Side-chain changes in a minibinder against a Dyadobacter 2'-5' RNA ligase family protein

A binder for this site has to satisfy mixed chemistry. Nonpolar and aromatic side chains, which favor burial, lie beside basic residues and exposed backbone groups, which need polar partners if water is displaced. The target is a 2'-5' RNA ligase family protein from Dyadobacter, and the binder has 68 residues and three helices. All structures and binding changes here are computed predictions, not measurements.

Target sequence: MEIQNLYFIAIIPPEDVCDEIITIQRYLADRFQTRKSLKVVPHITLKAPFACLATEHQNVVDWFDRLHLSVKPFSVELNDFGSFPNSKQPVIYIKPEENQSLTELQKSLLSQFQTIFPENEVKKLELIFRPHLTVAYRDLKPEFFRVAWKEFSVRKYGASFDVGHIHLLLHDQVKWNLIRSLALNGLA

Starting binder: MRRRLPRRYLRRLRRIMRDFAEDDDDSDDPTGFYAQLIRLMAATGDPEDARLVMRLGMKALANYFAFI

Initially, the binder's second and third helices rest against the target's N-terminal residues, and its tail, Phe67 and Ile68, lies among the target's Phe8, Phe84, Tyr137 and Trp176. Each variant is built on and compared with the best design so far, and every change is in the binder.

Tyr34Asn/Arg51His is predicted to bind much more weakly than the starting design. In the second helix, Asn34 keeps the tyrosine's contact with target Gln173 and adds a backbone hydrogen bond. In the third, His51 loses the arginine's salt bridge to target Glu2, plausibly because histidine is shorter and mostly uncharged. The binder's Met41 and Met54 also leave target Ile3.

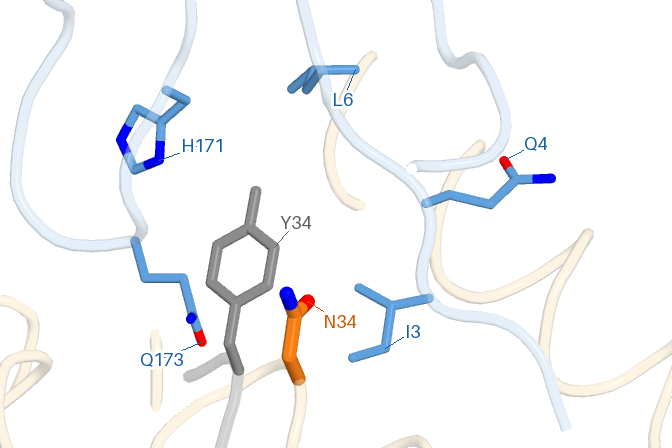
Tyr34Asn near target Ile3, His171 and Gln173, with the old side chain in gray, the new one in orange and target residues in blue, as in all close-ups. These views use one predicted model apiece and draw its polar contacts as dashes; the discussion ignores those that don't recur across predictions.

Met58Gln/Ala62Ile, in the third helix, is predicted to be very damaging. Met58 lies across the target's Gln4, Asn5, Leu6 and Ala51, whereas Gln58 retains only Gln4. A polar amide probably suits this partly nonpolar patch less well than methionine does. Ile62, like the alanine, only grazes the target.

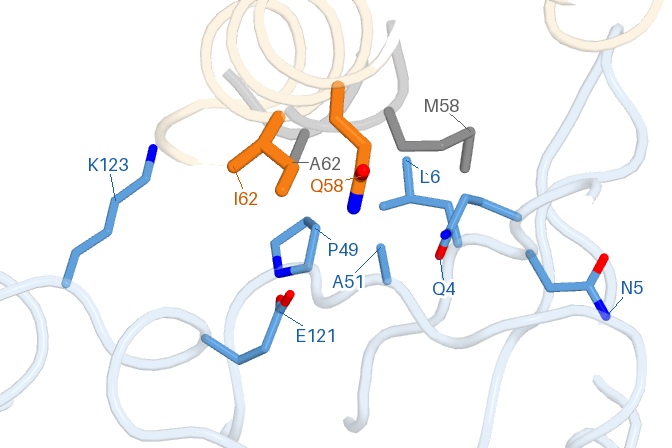
Met58Gln and Ala62Ile beside target Gln4, Leu6, Pro49 and Ala51.

For Arg51Tyr/Ile68Val, the prediction is again much weaker binding. Tyr51 has no lasting contact with the target, so the salt bridge to Glu2 disappears. At the tail, valine is one carbon smaller than isoleucine and gives up target Val40 and Trp176. New salt bridges from binder Asp28 to target Lys36 and Arg138 evidently do not compensate.

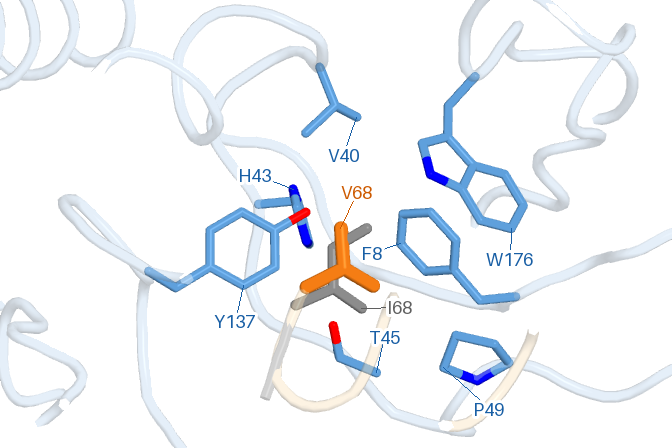
Ile68Val among target Phe8, Val40, Pro49, Tyr137 and Trp176.

Leu10Glu/Pro30Tyr/Tyr34Met is predicted to bind much more tightly and becomes the best design so far. Pro30, in the loop before the second helix, has no steady contact, but Tyr30 lies against target His171 and Gln173 and forms a backbone-to-backbone hydrogen bond with Gln173. Unlike proline, tyrosine has a backbone NH to donate, which may help. Met34 keeps its contact with Gln173, and position 10 remains away from the target. The binder's Asp25 and Asp26 gain backbone hydrogen bonds to target Lys36 and Lys39, respectively. All three changes are carried forward, with their individual shares unresolved.

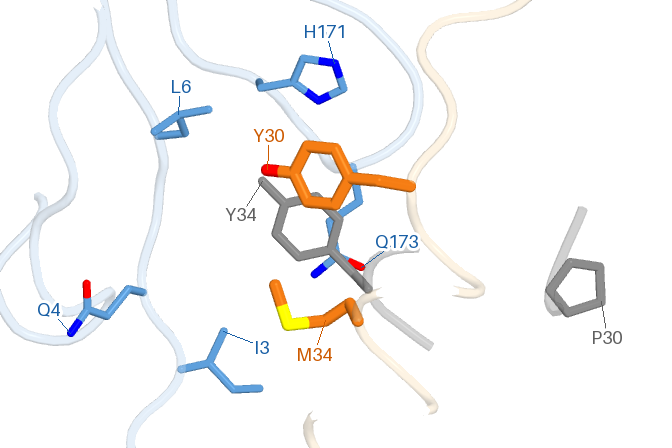
Pro30Tyr and Tyr34Met near target Ile3, Leu6, His171 and Gln173.

Tyr30Glu/Phe65Glu is predicted to be very harmful. Glu30 keeps none of the tyrosine's contacts. At the end of the third helix, Glu65 makes a salt bridge to target Arg138 and hydrogen bonds to Tyr137 and Trp176, but loses the phenylalanine's packing against Leu6 and His171. The new polar bonds may not repay the cost of removing both rings and partly burying a charge.

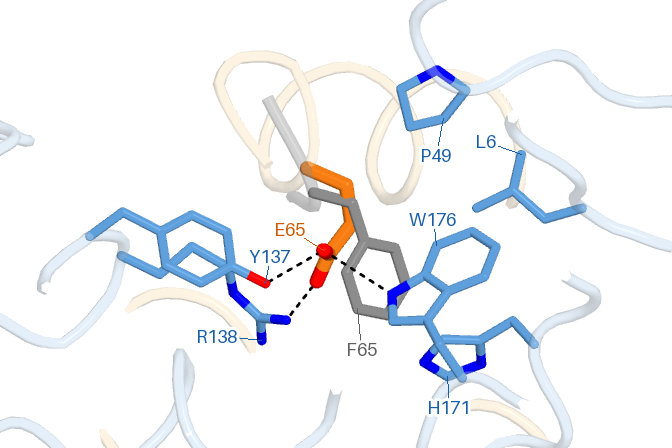
Phe65Glu among target Leu6, Tyr137, Arg138 and Trp176.

Much weaker binding is predicted for Asp28Val/Ile38Met/Tyr64Trp. In the binder's acidic loop, Asp28 pairs with target Arg138, lies against Lys39 and makes a backbone hydrogen bond to His171; uncharged Val28 does none of this. Met38, in the second helix, exchanges target Ile3 for Glu2. Trp64, in the third, loses the tyrosine's hydrogen bonds to target Lys36 and Arg138. Together these losses suggest a poorer match to the target's basic patch.

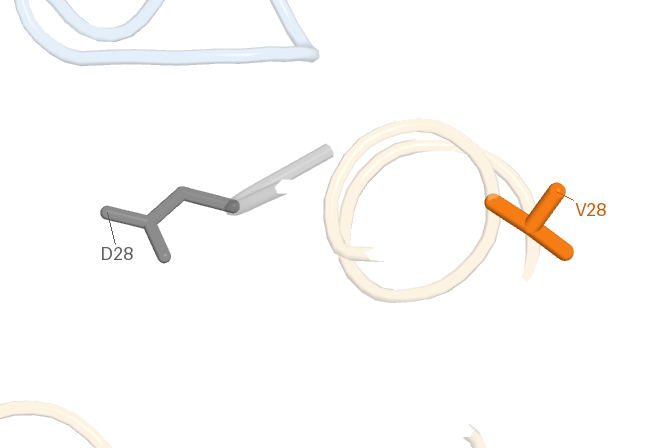
Asp28Val, with the earlier binder superposed on the new pose and no target residue near enough to be drawn.

Met41Leu/Tyr64Leu is predicted to bind more weakly. Leu41, in the second helix, preserves the contact with target Met1. Leu64 still rests on target Arg138 but, having no hydroxyl, forms no hydrogen bond to it or to Lys36. Binder Ile38 also leaves target Ile3, so the cost may be spread over both regions.

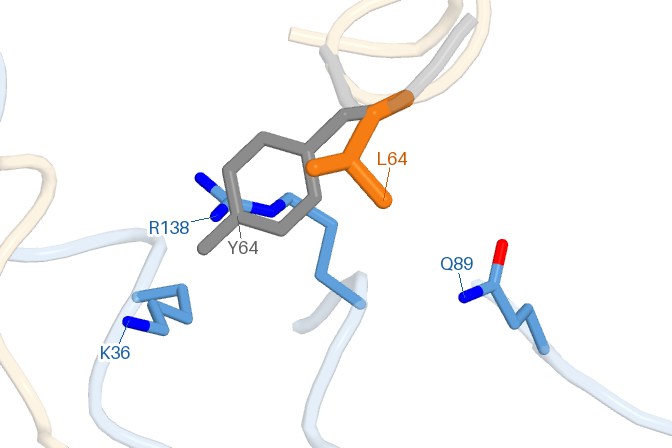
Tyr64Leu beside target Lys36, Gln89 and Arg138.

Asp29Glu/Ile38Leu/Phe67Tyr is predicted to be damaging. Glu29 still touches target Val174 but loses the backbone pairing with it, and binder Thr31 loses its pairing with Gln173. Leu38 loses hold of both Met1 and Ile3 on the target, suggesting that side-chain shape matters here as well as nonpolar character. Tyr67 reproduces the phenylalanine's contacts with target Phe84, Val91 and Thr134.

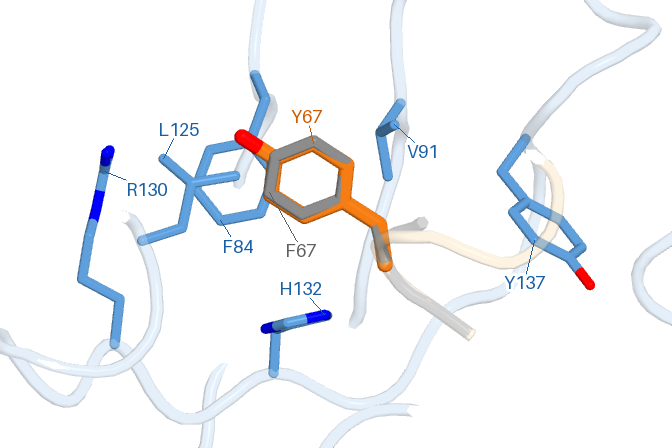
Phe67Tyr near target Phe84, Val91, His132 and Tyr137.

Tyr30Pro/Met34Tyr, which restores two starting residues, is predicted to bind far more weakly. Pro30 loses target His171 and Gln173, while Tyr34 still touches Gln173. Backbone hydrogen bonds from the acidic loop to target Lys36 and Val174 also disappear. Since Glu10 is still present, the earlier gain appears to depend on position 30, position 34 or both.

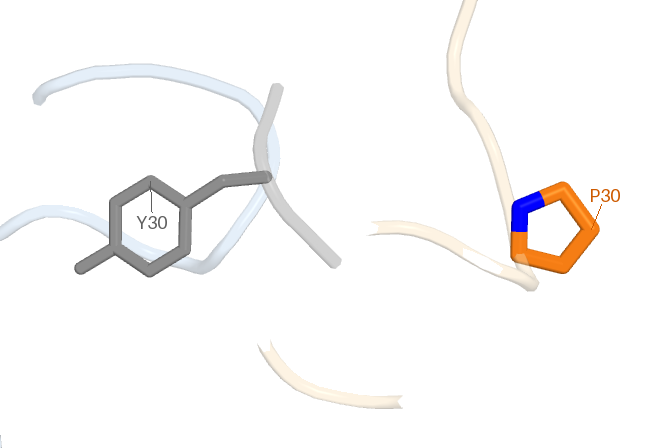
Tyr30Pro, with the previous binder overlaid on the new pose and no target residue within drawing range.

The prediction for Met34Val/Ala62Met/Tyr64Leu is weaker binding. Val34 stays on target Gln173, and Met62 reaches Leu6, Phe50 and Ala51, a patch that alanine hardly approaches. However, binder Met58 loses target Ala51 and Met54 loses Gln4, so the longer side chain may simply displace its neighbors. Leu64 lacks the tyrosine's hydrogen bonds and only brushes target Arg138.

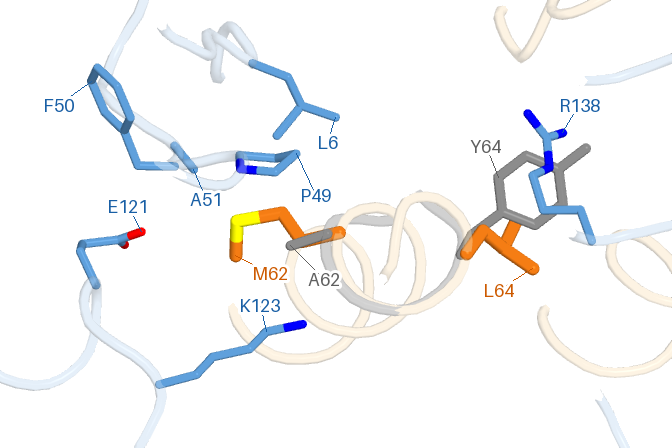
Ala62Met and Tyr64Leu near target Leu6, Phe50, Ala51 and Arg138.

Met58Ala/Phe67Ile/Ile68Met is predicted to be harmful. Ala58 keeps target Gln4 but is apparently too short for Leu6 and Ala51. Ile67 retains target Phe84 and Val91 and adds Tyr137, whereas unbranched Met68 loses Val40 and Pro49. Poorer filling at positions 58 and 68 is a plausible cause, though the salt bridge from binder Asp28 to target Arg138 is lost too.

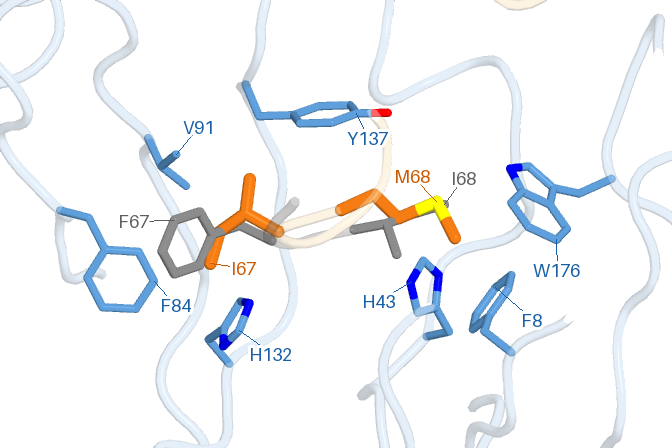
Phe67Ile and Ile68Met among target Phe8, Phe84, Val91, Tyr137 and Trp176.

With Asp29Leu/Ile38Phe, binding is predicted to be far weaker. Leu29 loses both packing and backbone pairing with target Val174, and the binder's Asp26 and Asp28 detach from target Lys39. This suggests that the acidic loop is sensitive as a unit. Phe38 touches target Met1 but, like methionine and leucine at this position, misses Ile3.

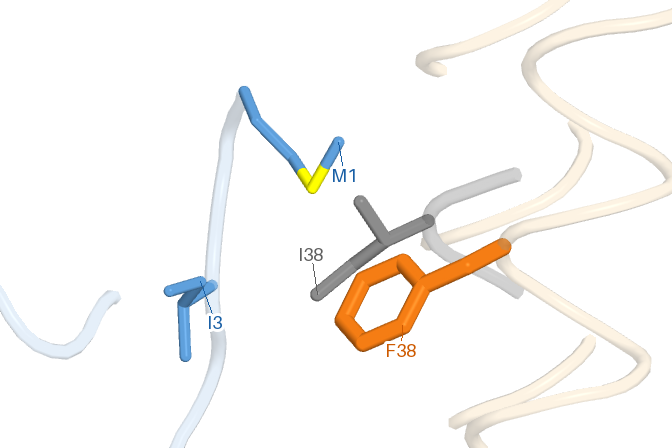
Ile38Phe beside target Met1 and Ile3.

Met17Tyr/Thr31Ser is predicted to be advantageous, and both changes are kept in the new best design so far. Position 17, in the first helix, has no steady target contact before or after. Ser31, at the start of the second helix, keeps the backbone pairing with target Gln173 but loses the threonine's packing against it. Binder Tyr64 also loses its hydrogen bond to target Lys36. The contacts do not explain this gain.

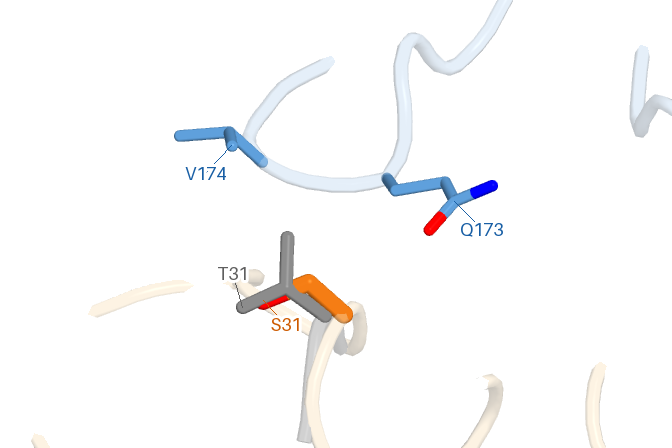
Thr31Ser next to target Gln173 and Val174.

Tyr30Phe/Met34Tyr is predicted to bind more weakly. Phe30 keeps the tyrosine's contacts with target His171 and Gln173. Tyr34 adds packing against target Ile3 and a hydrogen bond to the backbone of Gln4, but the binder's Ile38 and Met54 both lose Ile3. The larger residue may compete with them, although a cost from the missing hydroxyl at position 30 cannot be excluded.

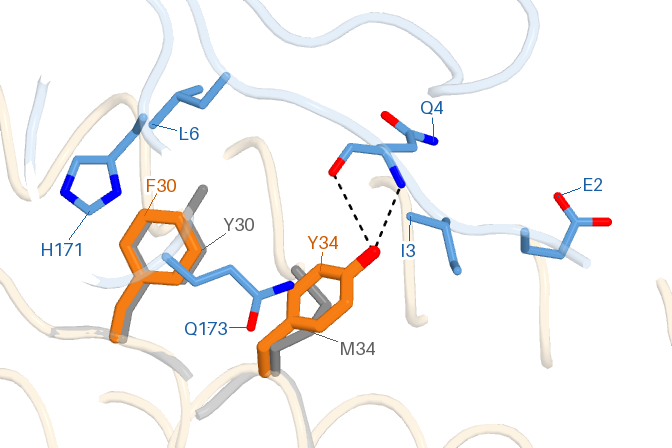
Tyr30Phe and Met34Tyr near target Ile3, Gln4, His171 and Gln173.

Weaker binding is also predicted for Met54Leu/Arg55Tyr, in the third helix. Leu54 keeps target Gln4 but loses Ile3, as does binder Ile38. Tyr55 settles against target Asn120, which the arginine only skims, and binder Lys59 gains a hydrogen bond to that residue's backbone. These additions seem not to offset the thinner cover over Ile3.

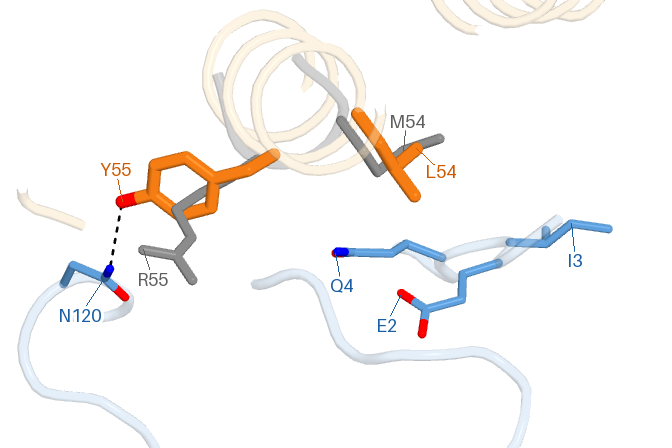
Met54Leu and Arg55Tyr beside target Ile3, Gln4 and Asn120.

Tyr30Thr/Met41Asp is predicted to be damaging. Thr30 retains target His171 and the backbone pairing with Gln173, and adds a hydrogen bond to that backbone, but no longer packs against Gln173. Asp41 scarcely reaches target Met1, whose nonpolar side chain is a poor partner for a carboxylate. Reduced packing at either position could account for the result.

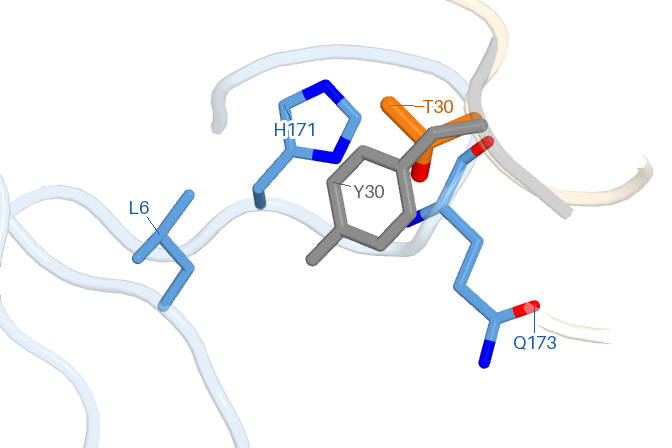
Tyr30Thr near target Leu6, His171 and Gln173.

Tyr30Gly/Tyr64Leu/Ile68Val is predicted to bind much more weakly. Gly30 keeps the backbone pairing with target Gln173 but has no side chain to lay against it or His171. Leu64 still rests on target Arg138, and Val68 again loses Trp176. Binder Asp29 takes over the salt bridge to Arg138 from Asp28. Backbone pairing and charge matching apparently cannot make up for three smaller side chains.

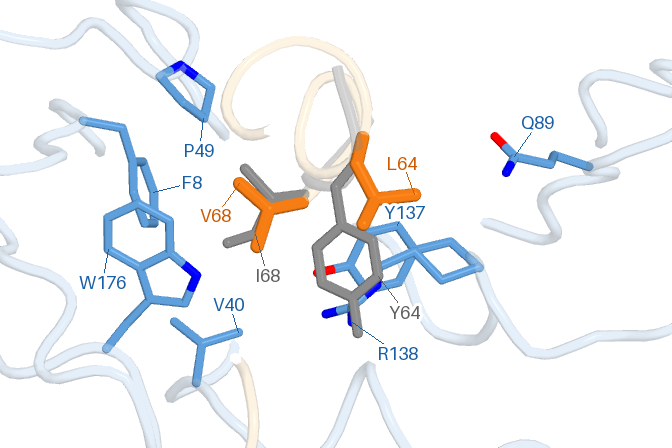
Tyr64Leu and Ile68Val among target Phe8, Tyr137, Arg138 and Trp176.

The best design overall carries Leu10Glu/Met17Tyr/Pro30Tyr/Thr31Ser/Tyr34Met. It is predicted to bind much more tightly than the starting design, and its interface is modelled with confidence.

Final binder: MRRRLPRRYERRLRRIYRDFAEDDDDSDDYSGFMAQLIRLMAATGDPEDARLVMRLGMKALANYFAFI

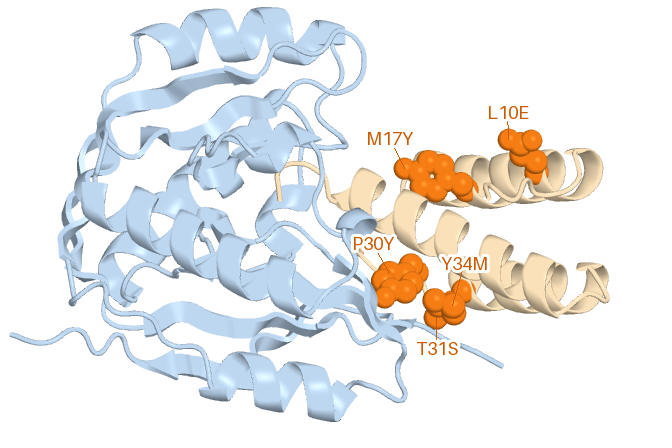
The final complex, with the target in pale blue, the binder in pale orange and side chains that differ from the start as orange spheres.

Because every variant combines changes, the preferences at single positions are inferences. The predictions favor a binder whose residues 29 to 31 pair with the target's backbone at Gln173 and Val174, with tyrosine at 30 covering His171 and Gln173 and methionine at 34 alongside. They favor an aspartate-rich loop facing the target's Lys36, Lys39 and Arg138, with the binder's Tyr64 also resting on Arg138.

Along the target's N-terminal segment, the predictions favor the binder's nonpolar Ile38, Met41, Met54 and Met58 over Met1, Ile3, Leu6 and Ala51, and its positively charged Arg51 opposite Glu2. Near the tail, they favor Phe65 against target Leu6 and Trp176, a nonpolar residue such as Phe67 against Phe84 and Val91, and branched Ile68 filling the pocket lined by Phe8, Val40, Pro49, Tyr137 and Trp176.

The predictions disfavor proline, glycine or glutamate at binder position 30, nonpolar replacements for Asp28 or Asp29, loss of the charge at 51, polar residues at 41, 58 or 65, and a shorter side chain at 68. They also argue against added bulk at 34 or 62, where new contacts come with the loss of neighboring ones.